Biochemist: The target is bacterial peptide deformylase, which removes the formyl group from newly made proteins.

Its sequence is: MAILPIYTYGAEVLKKTAKPVKAVSDELRELIDDMFETMYQANGIGLAAPQVGVSLRLLVADISMIEEYAETAPMVIINPQILSTRGEATMEEGCLSIPGVRETVTRPKLITLKYRDENFEEHIEEIDGLMSRVIQHELDHLNGELFVEKLDSKTRRDLKEELEAIKRGDVEAEYELAEK

The starting minibinder is: EDEVLKAWYKRLFEFNKEFRRLRASGAGSEELRRLKRDYRKFMKEFYEVQRERGVYFNPKTVKF

Here is the predicted structure of the unmutated complex.
């Protein structure tokens, strides 16, 4: 197992559309394990493969560390596709790739998600609540999108200097960041 | 680097691997229930460690 460095705002891998996974190899299973361990040690509840420098349509999520969600299971989500959405919710988000920035974002409340699990078996599930929010956040990374792009123009202007500092590598976090 | 907190994160990851193993194998509900009981006990202790060190998995501080 390894703790992987986190790629931050401005990194090219975060701007790309990630490639589909074709099969689950031992190497992919190792990456999944490393991503979970990296996520936990960074105090995260979700992580997408591009954030660790790998342009694959893979994300992991676990909200069970939050007391009210203790009964939930960790998820491995490969090749996700949102088939439909319902409702809206506004929630504060933070991102491992944008250290120090937290802002409110409005997104669909409920999603119908098609995905493959770590055995490469296909599922179609309705997902709501915090897990729905986490999955939508991570799925944006697979499409080269960041949550700060959903903020209004005033908030984006207010963040401009902070985001440019992160892009330059003038940023610190309590977890390992990839070199710029 | 906080060696105590690192040890707790490692134990958290070990629960994660066991949950995923049981799901993949189709293990019976009794084994899963036992794992869930052990996890709840572990998390109760881990919340205390988190509080003492000012690090929380809660909606106001977690990263997506």
């Amino acid at each position: 197992m390894a703790i992987l460095p986190i790629y931050t705002y401005g990194a090219e891998v975060l701007k790309k559309t990630a490639k589909p996974v074709k099969a689950v190899s031992d190497e992919l299973r190792e990456l999944i394990d490393d991503m979970f361990e990296t996520m936990y040690q960074a105090n995260g509840i979700g992580l997408a493969a591009p954030q660790v420098g790998v342009s694959l349509r893979l994300l992991v999520a676990d909200i069970s560390m939050i007391e009210e969600y203790a009964e939930t299971a960790p998820m491995v989500i490969i090749n996700p596709q949102i088939l439909s959405t319902r409702g809206e919710a506004t929630m504060e988000e933070g991102c491992l790739s944008i250290p120090g920035v937290r802002e409110t974002v409005t997104r669909p409340k409920l999603i119908t998600l098609k995905y493959r699990d770590e055995n490469f078996e296909e599922h179609i599930e309705e997902i709501d609540g915090l897990m729905s929010r986490v999955i939508q956040h991570e799925l944006d990374h697979l499409n080269g999108e960041l949550f700060v792009e959903k903020l209004d123009s005033k908030t984006r202007r207010d963040l401009k200097e902070e985001l440019e500092a992160i892009k330059r590598g003038d940023v610190e976090a309590e977890y390992e960041l990839a070199e710029k | 680097e906080d060696e105590v907190l690192k040890a707790w994160y490692k134990r958290l990851f070990e629960f994660n691997k066991e949950f995923r193993r049981l799901r993949a194998s189709g293990a019976g509900s009794e084994e899963l229930r036992r794992l869930k009981r052990d996890y709840r006990k572990f998390m109760k202790e881990f919340y205390e460690v988190q509080r003492e060190r000012g690090v929380y998995f809660n909606p106001k501080t977690v990263k997506f």

Where does it sit?

Structural biologist: Its first helix lies against the target helix bearing D33, F36 and Y40, and its second meets the target loop from S64 to E71. Its tail places F64 in a pocket lined by target I45, L130, V134 and H137. These structures and the binding effects that follow, however plausible, are computed rather than measured.

Biochemist: Does Y9->N with N16->Q enhance affinity over the start?

Structural biologist: No, predicted affinity is greatly diminished. Binder Y9 rests on target Y40 and Q41, while binder N16 touches target F36 and P74 and hydrogen-bonds to Y40. The variant has no reliable placement, so I cannot separate the two changes.

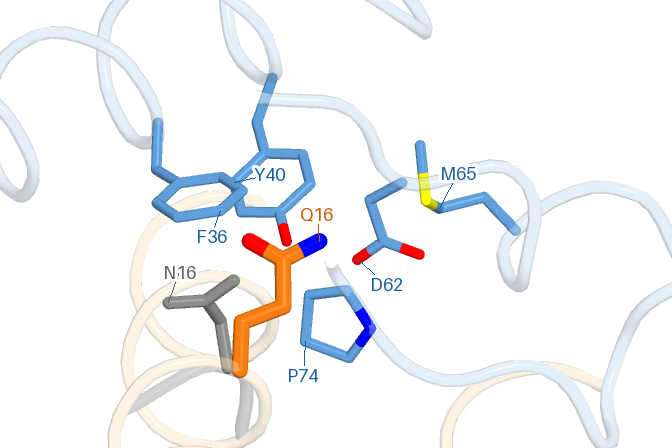
N16->Q overlaid on the earlier pose, with the old side chain gray, the new one orange and target residues including F36, Y40 and P74 blue. Only one of the repeated predictions is pictured each time, with dashes for its possible hydrogen bonds; the text follows the consensus of the predictions, so the two can differ.

Biochemist: Is Y9->N with R40->K and K63->G likely to gain or lose affinity?

Structural biologist: Likely to gain, and this becomes the parent sequence. The binder's smaller, polar N9 hydrogen-bonds to target N43 and the Y40 backbone. Binder G63 gives up packing against target G94, C95 and L96 but keeps backbone bonds to N43 and I45, while K40 loses arginine's salt bridge to target E71. The new hydrogen bonds may outweigh the losses, though no single change can claim the credit.

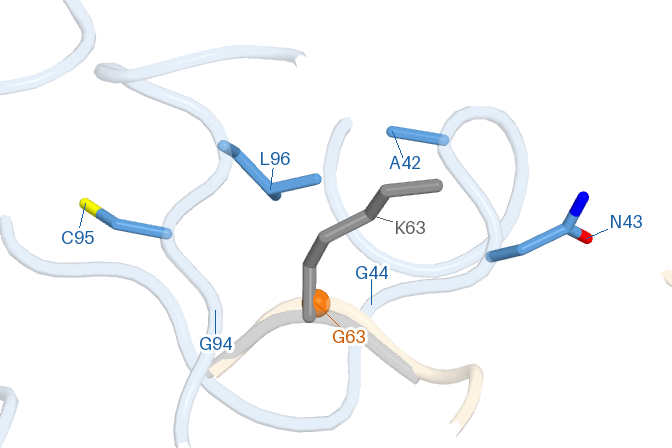
K63->G beside target N43, G94, C95 and L96.

Biochemist: Is the variant with F13->L, Q50->S and F64->L predicted to bind more strongly?

Structural biologist: No, far more weakly, with no dependable pose. Binder F13 spans target M1, D33, F36, E37 and Y40, binder Q50 bonds to the target M65 backbone, and F64 fills the pocket. Leucines may be too small to replace those rings.

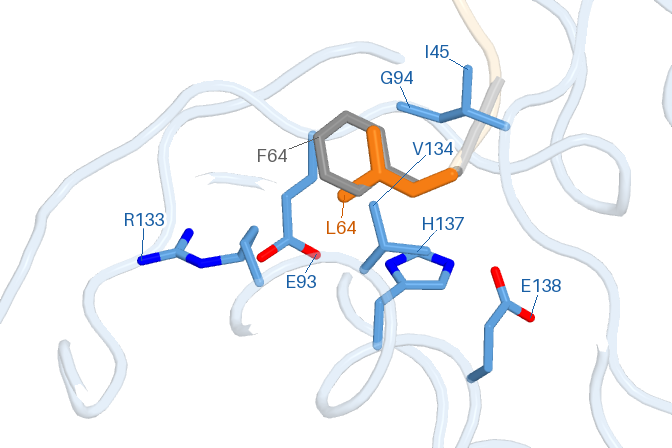
F64->L among target I45, V134 and H137.

Biochemist: Would ordering K10->L, N16->H and R20->A give me a better binder?

Structural biologist: No, a much worse one is predicted. Binder K10 only grazes target Q41, but N16 bonds to target Y40, and R20 forms salt bridges with target D33 and E118. Disrupting these together may be costly, although the new placement is too uncertain to tell.

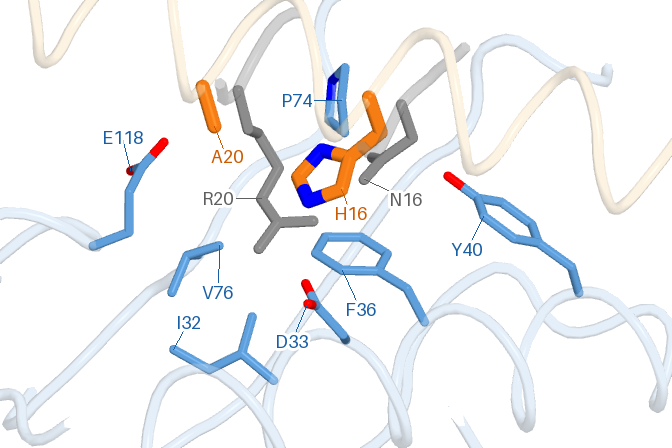
N16->H and R20->A near target D33, Y40 and E118.

Biochemist: How do K6->E, F13->I and V62->I affect affinity?

Structural biologist: Computed affinity falls sharply. Binder E6 loses the backbone bond to target Q41, and I13 reaches only target E37 and Y40, suggesting that a branched side chain covers this helix poorly. Binder N9 also loses its hydrogen bonds, though I62 adds contact with target I66.

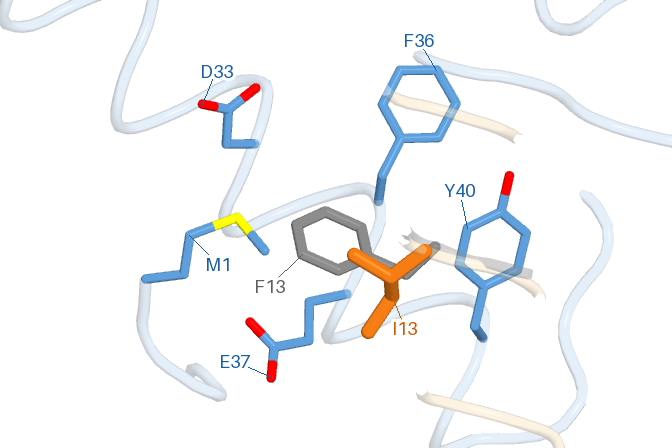
F13->I against target F36, E37 and Y40.

Biochemist: Does F13->I with R51->G and G63->A enhance affinity?

Structural biologist: No, modelled affinity is much diminished. Here binder I13 keeps most of its packing, but G51 removes a salt bridge to target E67. Binder A63 touches target C95 and L96 while losing the backbone bond to N43, perhaps because glycine's flexibility suits this stretch better.

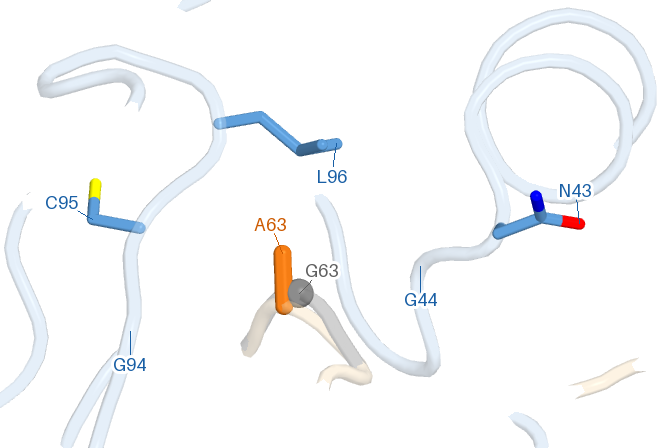
G63->A near target N43, C95 and L96.

Biochemist: Is N9->L with A24->T likely to gain or lose affinity?

Structural biologist: Likely neither, so the parent sequence stays. Binder L9 still rests on target Y40, but its side chain cannot hydrogen-bond. Binder T24 bonds to target N119 where alanine has no steady contact, so the effects may cancel.

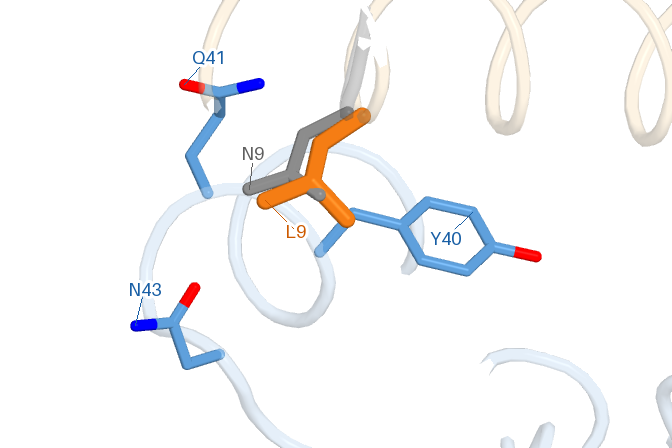
N9->L beside target Y40, Q41 and N43.

Biochemist: Are E1->Y, F13->Y and M43->G predicted to strengthen binding?

Structural biologist: No, it appears far weaker. Binder Y13 keeps only target E37 and Y40, G43 loses target S64, and Y1 loses a glancing contact with target E174. The added hydroxyl at position 13 may fit badly, and glycine may loosen the second helix.

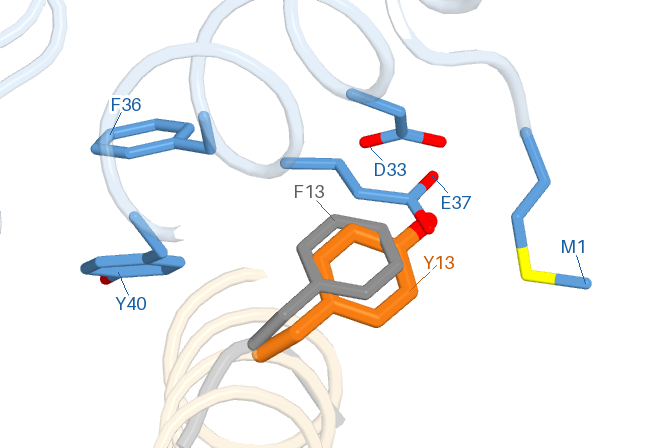
F13->Y against target D33, F36, E37 and Y40.

Biochemist: Would N16->Q, D38->E and Y39->F give me a better binder?

Structural biologist: No, this step is predicted to be much worse. The binder's longer Q16 hydrogen-bonds to target D62 and S64 instead of Y40, and leaves F36. Binder F39 lacks the hydroxyl that bonds to target S64, and position 38 makes no steady contact either way. Exact placement of polar groups seems to matter here.

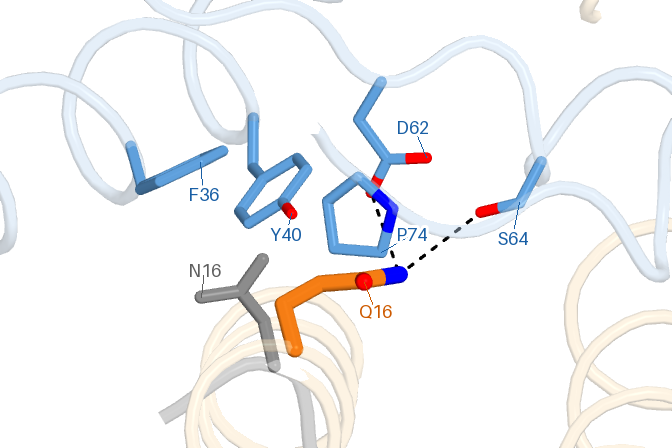
N16->Q among target Y40, D62 and S64.

Biochemist: What is the effect of L5->S on affinity?

Structural biologist: Predicted affinity decreases. Either residue only brushes target N43, so the contacts do not explain it. Serine's lower helix propensity might.

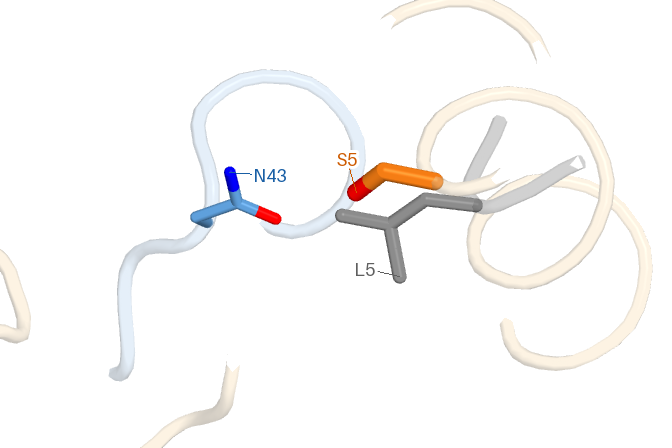
L5->S near target N43.

Biochemist: Does L12->E with F64->H enhance affinity?

Structural biologist: No, computed affinity is greatly diminished, and no convincing pose emerges. Binder L12 lies on target Y40 and M65, and F64 sits among several nonpolar side chains. Burying a charge and a polar ring in those places is probably expensive.

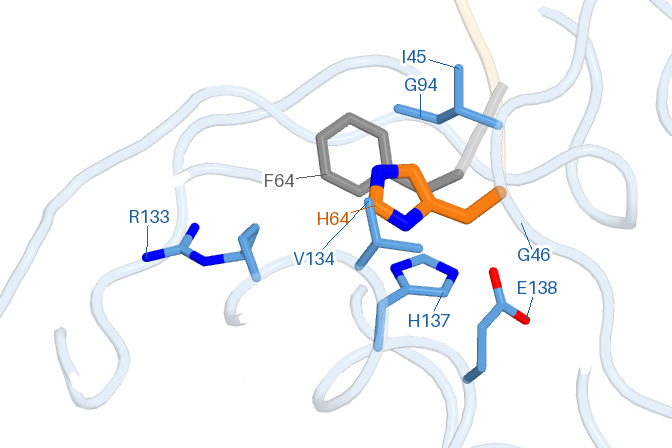
F64->H among target I45, V134 and H137.

Biochemist: Is R20->V likely to gain or lose affinity?

Structural biologist: Predicted affinity holds, and the change is not kept. Valine touches target E118 but forfeits both salt bridges, while binder F19 and R23 gain contacts around target P74. Those bridges seem dispensable, or at least replaceable.

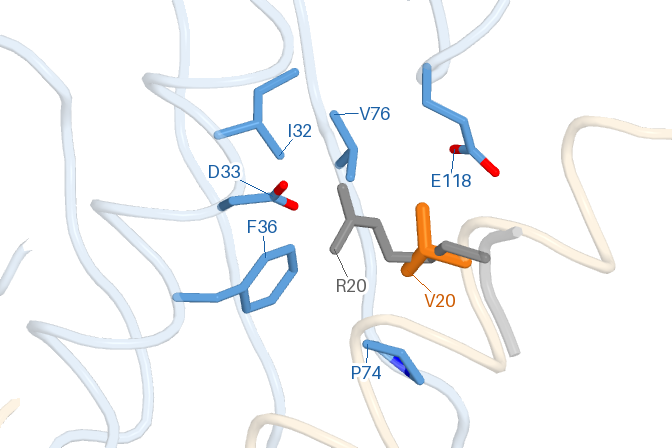
R20->V near target D33, F36 and E118.

Biochemist: Is E3->P with L35->V predicted to bind more strongly?

Structural biologist: Yes, it appears to, and both changes enter the parent sequence. Neither position steadily touches the target before or after, so the effect is presumably indirect. Binder N9 gains target Q41 and binder F19 gains target A73 and P74, while binder R20 lets go of target E118.

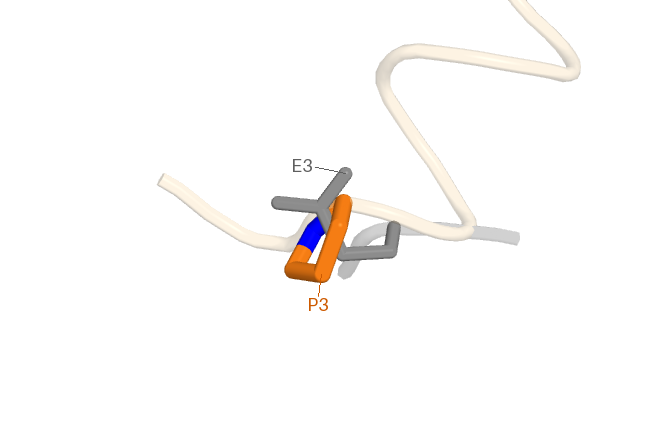
E3->P, with no target residue close enough to draw.

Biochemist: Would ordering L12->W give me a better binder?

Structural biologist: No, a worse one is expected. Tryptophan touches target Y40 and M65 just as leucine does, but binder N9 loses packing against target Y40 and Q41, and binder N16 loses target F36. The large ring probably crowds its neighbours.

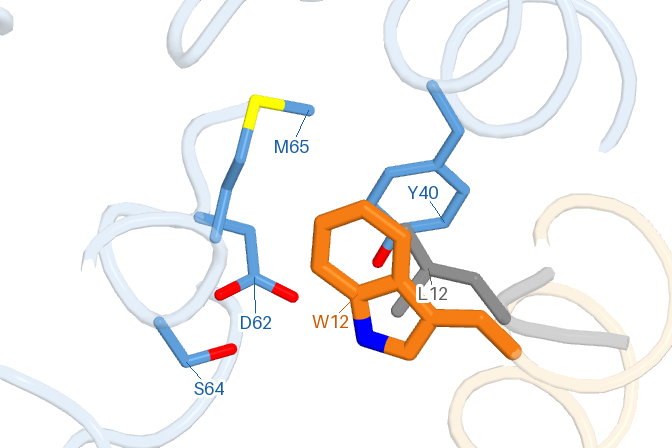
L12->W beside target Y40 and M65.

Biochemist: How do K36->M and K40->F affect affinity?

Structural biologist: Modelled affinity drops steeply, leaving no trustworthy pose. Binder K36 bonds to the backbone of target A70 and T72, and in this parent sequence K40 forms a salt bridge with target E71. Nonpolar side chains can supply neither interaction, which may explain the loss.

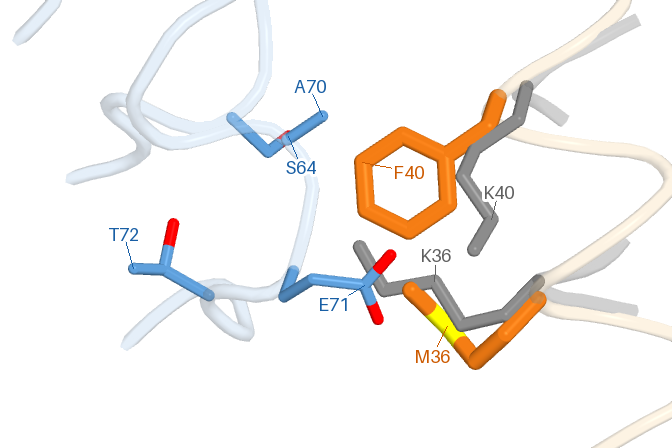
K36->M and K40->F overlaid on the earlier pose, near target A70, E71 and T72.

Biochemist: Does F57->L enhance affinity over the parent sequence?

Structural biologist: Yes, predicted affinity is enhanced, and the change is kept. Leucine retains phenylalanine's contacts with target N43 and M65. Binder V62 gains target I66, although L12 loses target M65 and N9 loses its bond to the target Y40 backbone. The smaller side chain may let the tail settle, but the contacts are inconclusive.

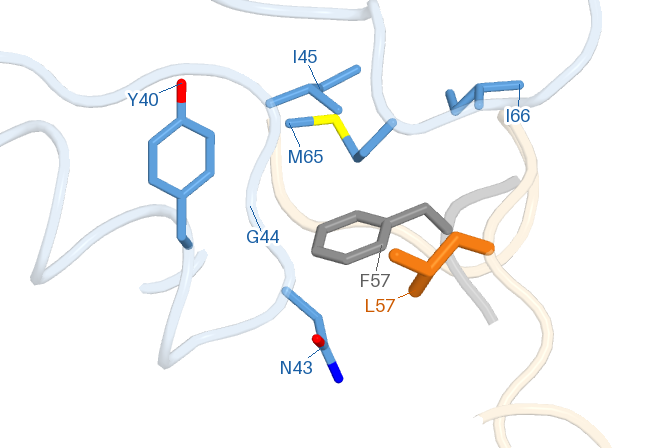
F57->L near target N43, M65 and I66.

Biochemist: Is E31->A likely to gain or lose affinity?

Structural biologist: It is predicted to lose affinity. Neither residue has a lasting target contact, and the binder even gains contacts elsewhere, so the interface offers no explanation.

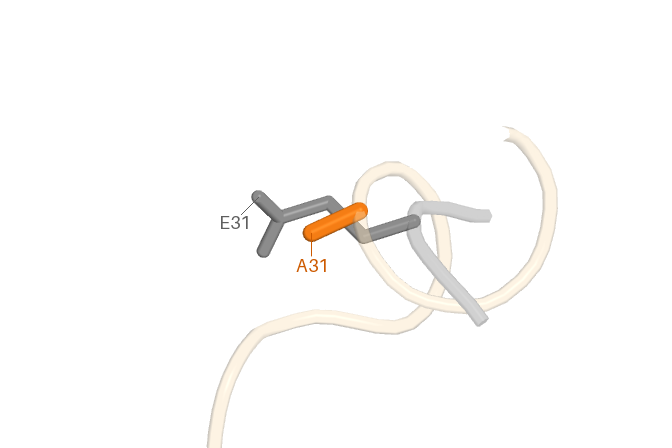
E31->A, with no target residue close enough to draw.

Biochemist: Is F13->N with F64->Y predicted to bind more strongly?

Structural biologist: No, far more weakly, without a credible placement. Asparagine probably cannot cover target F36 and Y40 as binder F13 does, and tyrosine's hydroxyl may not fit the pocket around target V134 and H137. Either could be responsible.

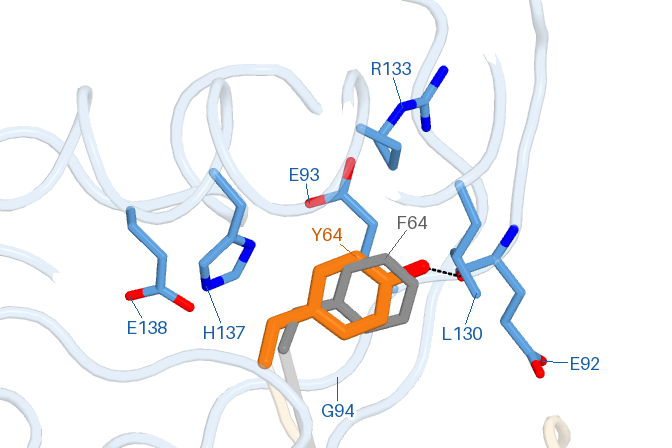
F64->Y among target E93, L130, R133 and H137.

Biochemist: Which design comes out best?

Structural biologist: The one carrying E3->P, Y9->N, L35->V, R40->K, F57->L and K63->G, which is predicted to bind far better than the start.

Its sequence is: EDPVLKAWNKRLFEFNKEFRRLRASGAGSEELRRVKRDYKKFMKEFYEVQRERGVYLNPKTVGF

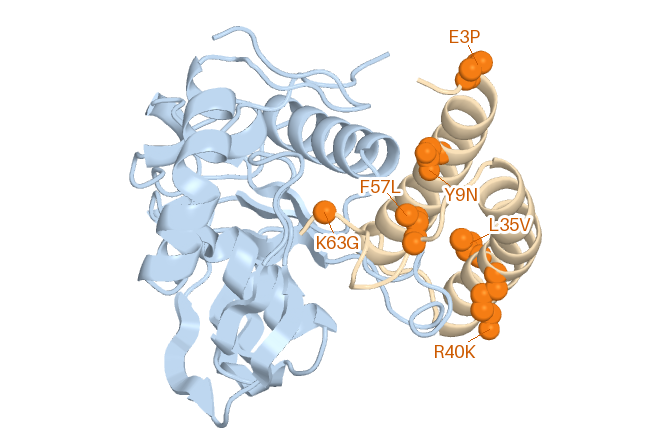
The final complex, with the target pale blue, the binder pale orange and side chains differing from the start as orange spheres.

Biochemist: So what does this target want from a binder?

Structural biologist: The predictions favor phenylalanine at binder position 13, across the target's F36 and Y40 helix, and at 64, in the pocket. Every replacement fares far worse, though always alongside other changes. Near target Y40, they favor leucine at binder position 12 and a short amide at 16, while 9 accepts asparagine or, with threonine at 24, leucine.

The target's S64 to E71 loop appears to want polar partners, here binder K36, Y39 and K40. In the binder's tail, leucine is favored over phenylalanine at 57, and glycine at 63 suffices for the backbone bonds to target N43 and I45. The salt bridges of binder R20 look optional.

The predictions argue against extra bulk at 12 and, less directly, against polar groups at the two phenylalanine sites or nonpolar replacements for those lysines. They also favor keeping binder L5 and E31, even though these make little or no contact with the target.